A binder for this site has to satisfy two kinds of chemistry. The target, a plasmid replication protein from Lactobacillales, offers a strand with backbone groups available for hydrogen bonding, and beside it helices and loops that mix lysines and other polar residues with small hydrophobic patches. The binder is a nanobody, numbered sequentially along its chain rather than by an antibody convention. All structures and binding effects here are computed, and none is measured.

Target sequence: MKNEEYKTIKELADDLGVTKQTVQYHYKSFADKETVLSDKGAILLDRRLQELLSEKIGKKNIEKPTK

Starting nanobody: QVQLQESGGGLVQAGGSLTLSCAVSGLDSNDWIIGWFRQAPGKEREFVAAIDLIDGRLYYTDSVKGRFTISRDNAKNTVFLQMNSLKPEDTAVYYCAALSRRDADGDLYAEDFGYWGQGTQVTVSS

Predicted structure:
Amino acid sequence: MKNEEYKTIKELADDLGVTKQTVQYHYKSFADKETVLSDKGAILLDRRLQELLSEKIGKKNIEKPTK
Amino acid sequence: QVQLQESGGGLVQAGGSLTLSCAVSGLDSNDWIIGWFRQAPGKEREFVAAIDLIDGRLYYTDSVKGRFTISRDNAKNTVFLQMNSLKPEDTAVYYCAALSRRDADGDLYAEDFGYWGQGTQVTVSS
């Protein structure tokens, strides 16, 4: 029951203001034994993983994007 | 050269179970991800499940999680897909595929898998 509020790695990277590669790199250290993917093969991050990754990478980069 | 051969497909009633097997040969190491994809008529091929042969990590699409289990027999170089609680929407040709971890970059898109079996038909009737 973790399919509400899923984000892809790209979506989280955009929210954090970092590259997809940065999120992928850190994802490897937090990934559970089982990972949920979309039907196209994209990693789906539940809320817990989103929070863990945001903390590891640093949230200050996403508070006020300069775009 | 990597070769993949699926078996175990067939006709089953909704709510039933079926086990697919993928015989894998020609791997030069465990540095591979073995996955199952499926394709229903008129639809694009979709991801179902995968197993990372190095660390045993398991991957499932949301719609099969809790119903399907992927596993490996280390001694036989065989990967299994146990399908329980089957539904008519699970009807498809199921393909086993291999991706070198050298080419893997997190996501498991079908176009990145370099080796494919010929497929096995699974049909779930109501």

At the outset, binder residues L58 and Y60 pair backbone to backbone with the target's K33–L37 stretch. Framework F47 lies against target L37 and G41, framework E44 forms a salt bridge with target K40, and CDR3 reaches target K20, Q24 and K40–I43. Each mutant is made from the best design so far, the parent sequence.

## Mutant 1: positions 57 and 107

If I had to sum up the prediction for R57->H with D107->Y, it would be far worse. In the parent sequence, R57 hydrogen-bonds to the backbone of target K28, while D107 pairs with target K20, rests on A42 and bonds to the I43 backbone. The mutant has no reliable binding pose. Losing that salt bridge is a plausible cause, but the substitutions cannot be separated.

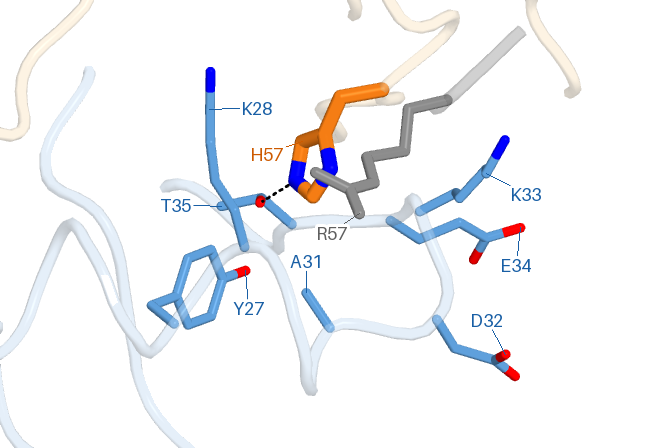
R57->H near target K28 and A31–T35, with the old side chain gray, the new one orange and target residues blue. These views use one predicted model apiece and draw its polar contacts as dashes; a bond that most other predictions lack is treated as absent in the text.

## Mutant 2: positions 56 and 105

With G56->R and D105->H, the binder is predicted to hold the target about as firmly as before. Either residue at 56 only grazes target K33, and H105 gives up a backbone hydrogen bond to target Q24. Elsewhere, binder R57 gains a hydrogen bond, while D62 loses one and K65 loses its salt bridge. The parent sequence stays.

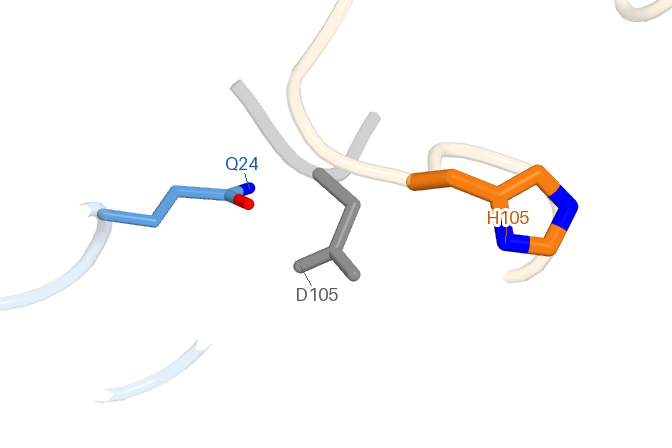
D105->H beside target Q24.

## Mutant 3: position 59

Adding Y59->F should make the modelled binding tighter. Both rings lie against target T35 and L37, so the hydroxyl appears dispensable. The contacts do not explain the gain, since binder R57 loses its bond to target K28 and binder K65 its salt bridge to target E34. F59 is carried forward.

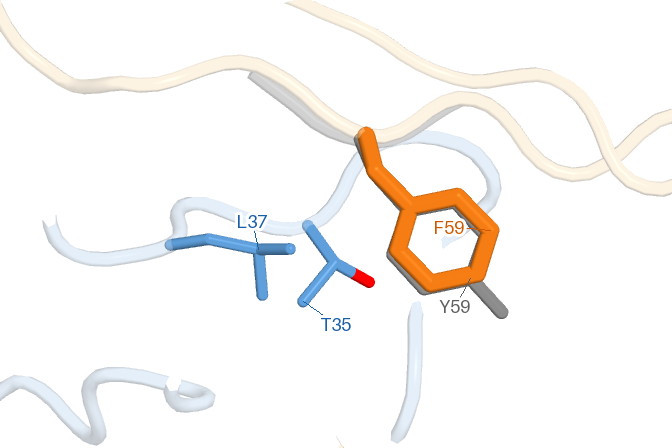
Y59->F against target T35 and L37.

## Mutant 4: positions 57, 106, 108 and 110

The complex bearing R57->F, G106->N, L108->I and A110->P is expected to be far looser than the parent sequence's. No dependable pose emerges. Phenylalanine cannot make the side-chain hydrogen bond that R57 now offers target T35. Branched isoleucine or rigid proline might also distort CDR3 where L108 pairs with the backbone of target G41, but any of the four could be responsible.

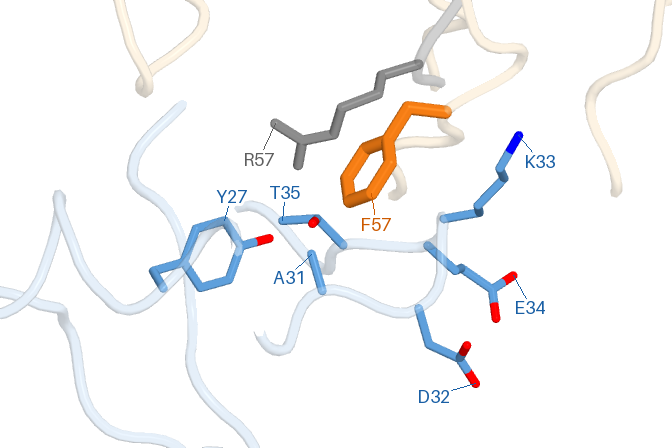
R57->F near target Y27 and A31–T35.

## Mutant 5: positions 107 and 109

Modelling D107->H with Y109->V suggests much poorer binding. The pair removes the carboxylate facing target K20 and the ring covering target K40, G41 and A42, and the binder finds no convincing pose. Neighbouring grips are altered together, so I cannot say which matters more.

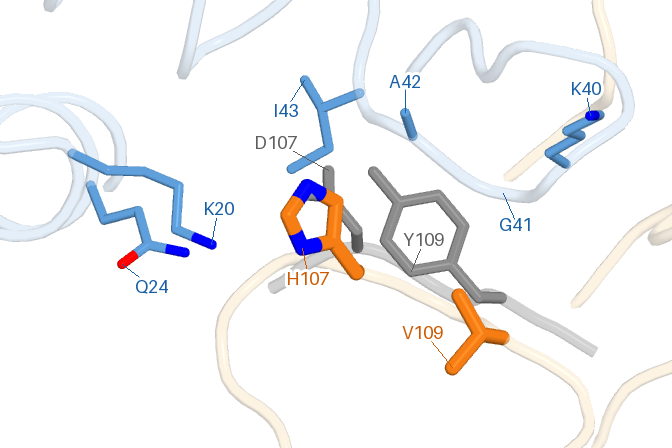
D107->H and Y109->V near target K20, Q24 and K40–I43.

## Mutant 6: positions 59 and 105

The binder with F59->Y and D105->Y is a weaker predicted hit than the parent sequence. Position 59 still sits on target T35 and L37, and 105 keeps its backbone bond to target Q24, so the contacts offer no explanation. Undoing the earlier substitution at 59 may contribute, as may losing the acid at 105.

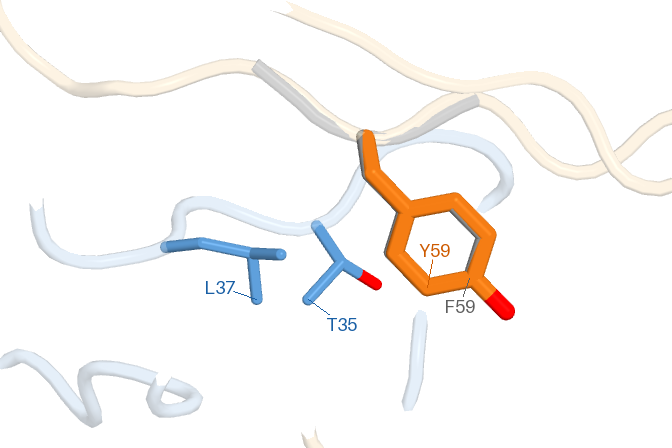
F59->Y against target T35 and L37.

## Mutant 7: positions 106 and 110

In a word, the prediction for G106->L with A110->E is better. Where glycine only brushed target I43, L106 nestles against target Q24, Y27 and K28 and bonds to Q24 through its backbone. Binder A104 gains a backbone bond to Q24 too, although a few framework contacts are lost. E110, like alanine, hardly reaches target K40. Leucine covering the helix face is the likelier source of the gain, though it is not tested alone. Both substitutions are kept.

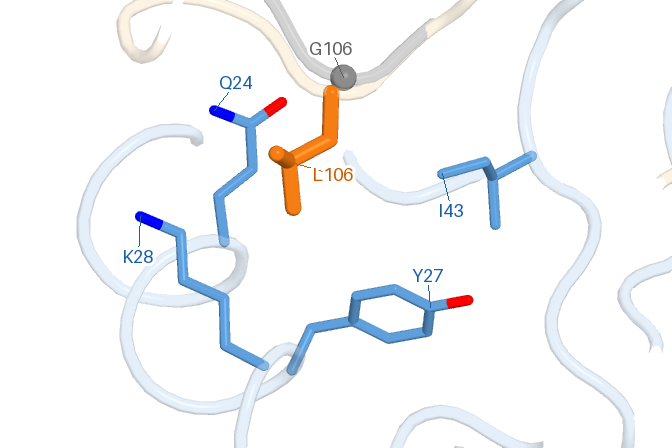
G106->L among target Q24, Y27, K28 and I43.

## Mutant 8: positions 59 and 109

With F59->Y and Y109->F, the binder is predicted to grip more firmly. Y109 has only glancing contacts in this parent sequence, whereas F109 settles onto target G41 and A42, small residues that may suit a plain nonpolar ring. Position 59 keeps the same partners. Both substitutions go forward, so tyrosine at 59 is evidently acceptable in this setting.

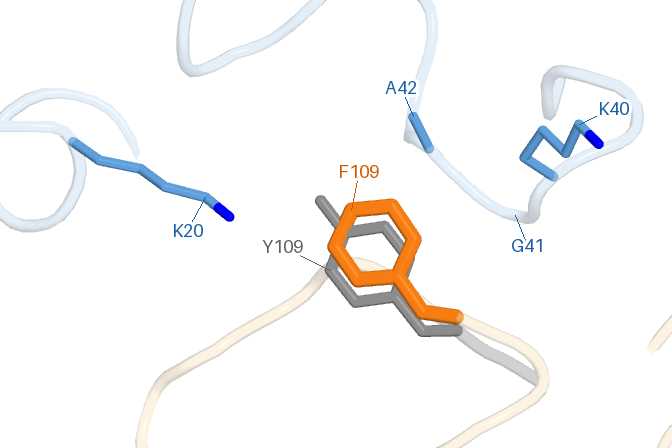
Y109->F near target K20 and K40–A42.

## Mutant 9: positions 104 and 106

Introducing A104->L and L106->Y should make the computed binding much weaker. L104 has no lasting contact, and Y106 touches target Q24 but leaves Y27 and K28. Both backbone bonds to Q24 disappear, and new contacts from binder D105 and L108 do not make up for the losses. I suspect the bulkier pair unseats the loop from the helix.

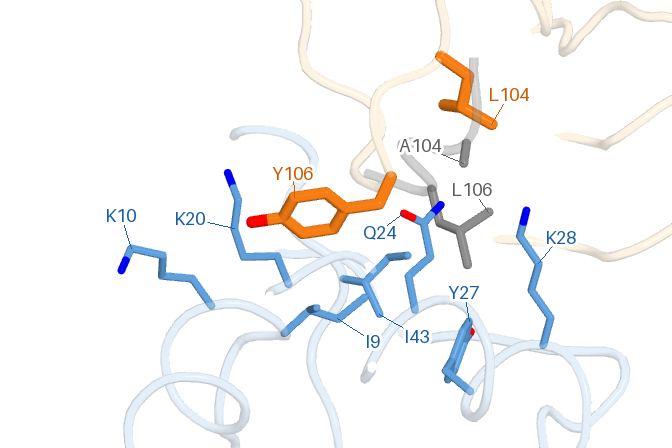
A104->L and L106->Y near target Q24, Y27 and K28.

## Mutant 10: positions 57 and 112

The complex carrying R57->Q and D112->E is predicted to be about as tight as the parent sequence's. Arginine by now only skims the target, while Q57 hydrogen-bonds to target T35 and the backbones of D32 and K33. Neither acid at 112 makes a stable contact. The extra bonds bring no clear benefit, perhaps because they replace bonds to water, and the pair is not kept.

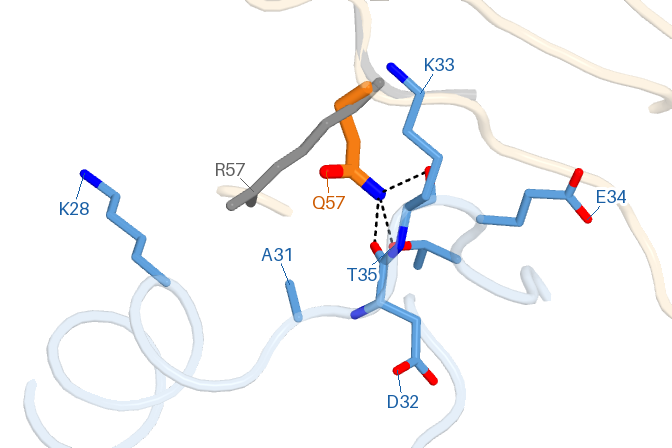
R57->Q beside target D32, K33 and T35.

## Mutant 11: position 109

The calculation for F109->W suggests essentially unchanged binding. Tryptophan keeps the contacts with target G41 and A42 and extends onto K40. There seems to be room for a larger ring but little reward for it, and F109 stays.

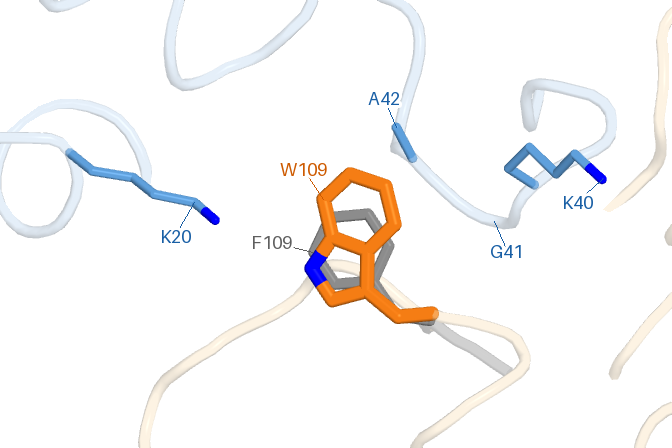
F109->W over target K40, G41 and A42.

## Mutant 12: positions 59 and 108

The binder with Y59->M and L108->D is a far weaker predicted hit, and it has no trustworthy pose. Methionine replaces the ring on target T35 and L37. Aspartate puts a charge where leucine pairs with the backbone of target G41 and, in several models, touches hydrophobic target L37. Either change could be costly.

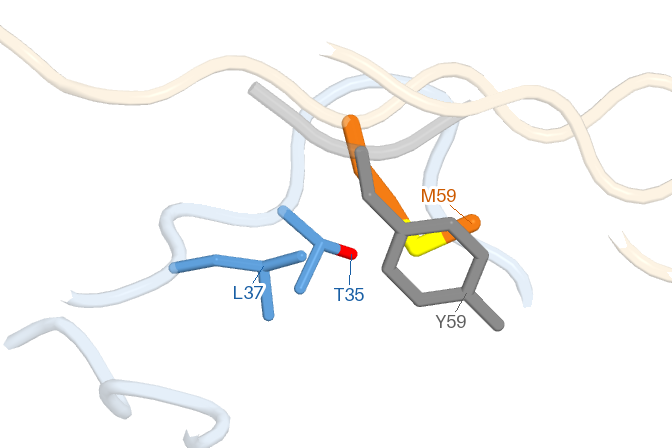
Y59->M near target T35 and L37.

## Mutant 13: positions 54, 57, 104 and 105

Taking I54->G, R57->Q, A104->D and D105->E together, I would sum up the prediction as better. Position 54 stays clear of the target, and Q57 again bonds to target D32, K33 and T35. D104 retains the backbone bond to target Q24, and E105 retains a salt bridge to target K20 that D105 has acquired in the parent sequence. More negative charge near this lysine-bearing helix may help, but no substitution can take the credit alone. All four are carried forward.

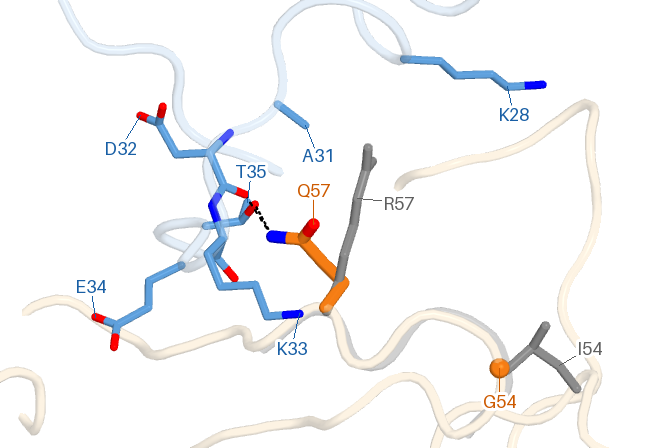
I54->G and R57->Q, with target K28 and A31–T35.

## Mutant 14: positions 104 and 105

With D104->F and E105->Y, the binder is expected to hold on far less firmly. F104 loses contact, and Y105 leans on target Q24 in place of pairing with K20. Binder L106 also loses its backbone bond to Q24. The rings seem a poor exchange for this polar network.

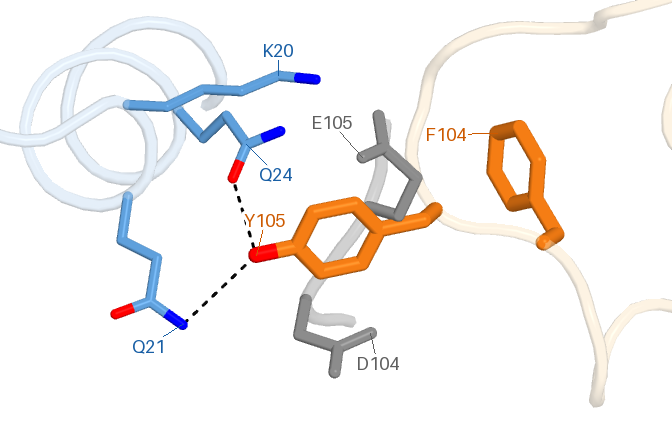
D104->F and E105->Y near target K20, Q21 and Q24.

## Mutant 15: positions 59 and 107

Adding Y59->F and D107->S should weaken the predicted binding. F59 keeps tyrosine's contacts. Serine preserves those with target A42 and the I43 backbone but cannot form the salt bridge to K20. Binder Q57 and T61 each lose a contact too. Since F59 was favorable earlier, the missing charge is my main suspect.

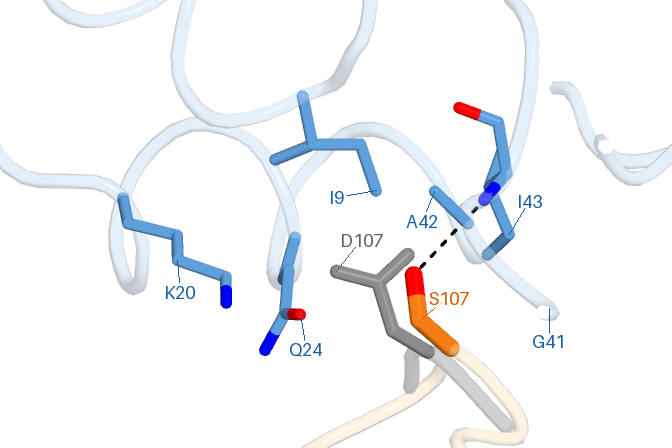
D107->S near target K20, A42 and I43.

## Mutant 16: positions 57 and 105

The complex bearing Q57->R and E105->Y is computed to be much looser than the parent sequence's. Arginine gives up glutamine's hydrogen bonds to target D32, K33 and T35, while Y105 loses the bridge to target K20 and scarcely meets Q24. Arginine and glutamine looked comparable in mutant 10, which points toward 105 without proving it.

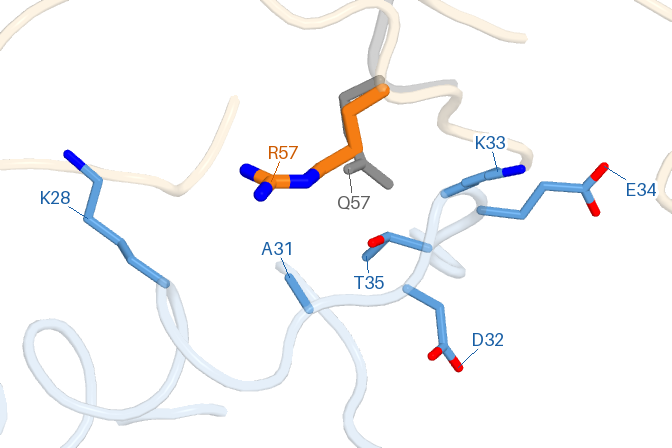
Q57->R beside target K28 and A31–T35.

## Mutant 17: positions 103 to 106

Modelling D103->G, D104->E, E105->P and L106->I suggests far poorer binding. G103 and E104 make no sustained contact, and P105 has a backbone bond to target Q24 but no salt bridge. I106 shifts away from target Y27 and K28 toward I9, K20 and Q21. Glycine and proline may reshape the loop, and its new contacts apparently do not replace the old.

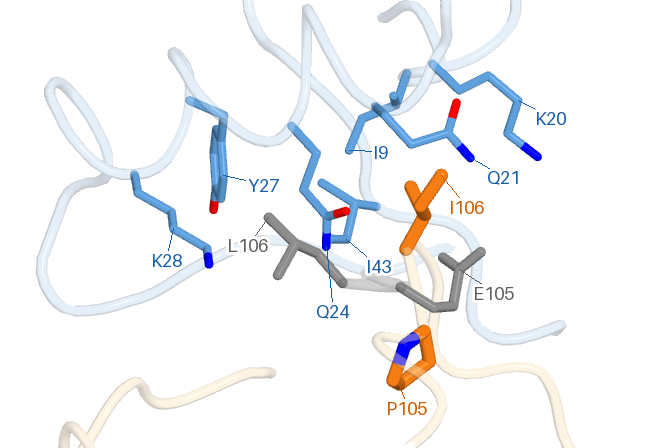
E105->P and L106->I near target I9, K20, Q21, Q24, Y27 and K28.

## Mutant 18: positions 58, 104, 106 and 107

The binder with L58->G, D104->S, L106->S and D107->E is predicted to be a much weaker hit, and its pose is unresolved. Glycine removes the side chain resting on target E34 and may loosen the backbone pairing with T35. S106 lacks leucine's hydrophobic bulk, S104 drops a charge, and E107 lengthens the reach toward target K20. Their separate costs are unknown.

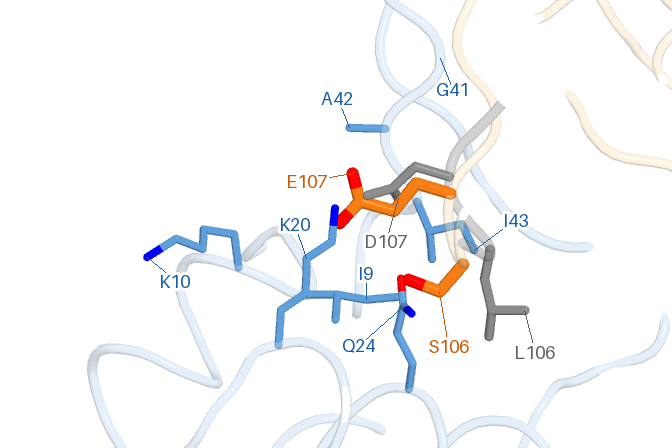
L106->S and D107->E, overlaid on the earlier design's pose, near target K20, Q24 and G41–I43.

## The resulting design

Mutant 13 is the best overall, with a confidently modelled interface and far better predicted binding than the start. It carries I54->G, R57->Q, A104->D, D105->E, G106->L, Y109->F and A110->E, with position 59 back at tyrosine.

Final nanobody: QVQLQESGGGLVQAGGSLTLSCAVSGLDSNDWIIGWFRQAPGKEREFVAAIDLGDGQLYYTDSVKGRFTISRDNAKNTVFLQMNSLKPEDTAVYYCAALSRRDDELDLFEEDFGYWGQGTQVTVSS

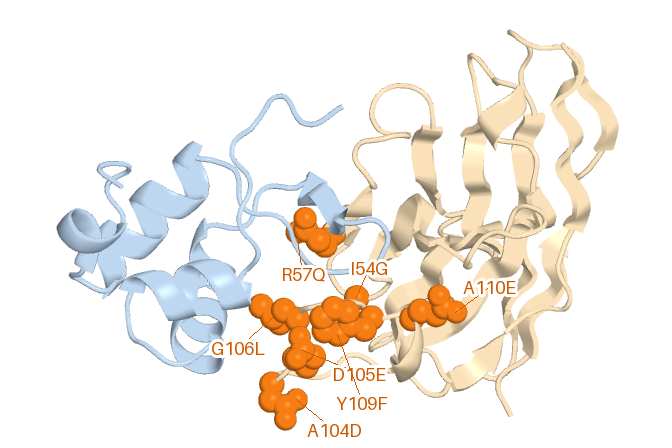
The final complex, with the target pale blue, the binder pale orange and side chains that differ from the start as orange spheres.

The predictions favor a binder that pairs with the target strand through the backbones of L58 and Y60 and lays an aromatic ring, tyrosine or phenylalanine, from position 59 onto target T35 and L37. Framework F47 and E44, never varied, hold the target's D39–G41 loop. Glutamine at 57 fits the neighbouring backbone, though its own benefit is unproven.

In CDR3, they favor acids at 105 and 107 facing target K20, leucine at 106 against target Q24, Y27 and K28, and a compact residue at 104 whose backbone can reach Q24. Leucine at 108 pairs with target G41, and phenylalanine or tryptophan at 109 covers G41 and A42. They argue against bulky substitutions at 104, tyrosine at 105 or 106, loss of the charge at 107, and proline or wholesale change in this loop, with the caveat that each of these warnings rests on substitutions made in combination.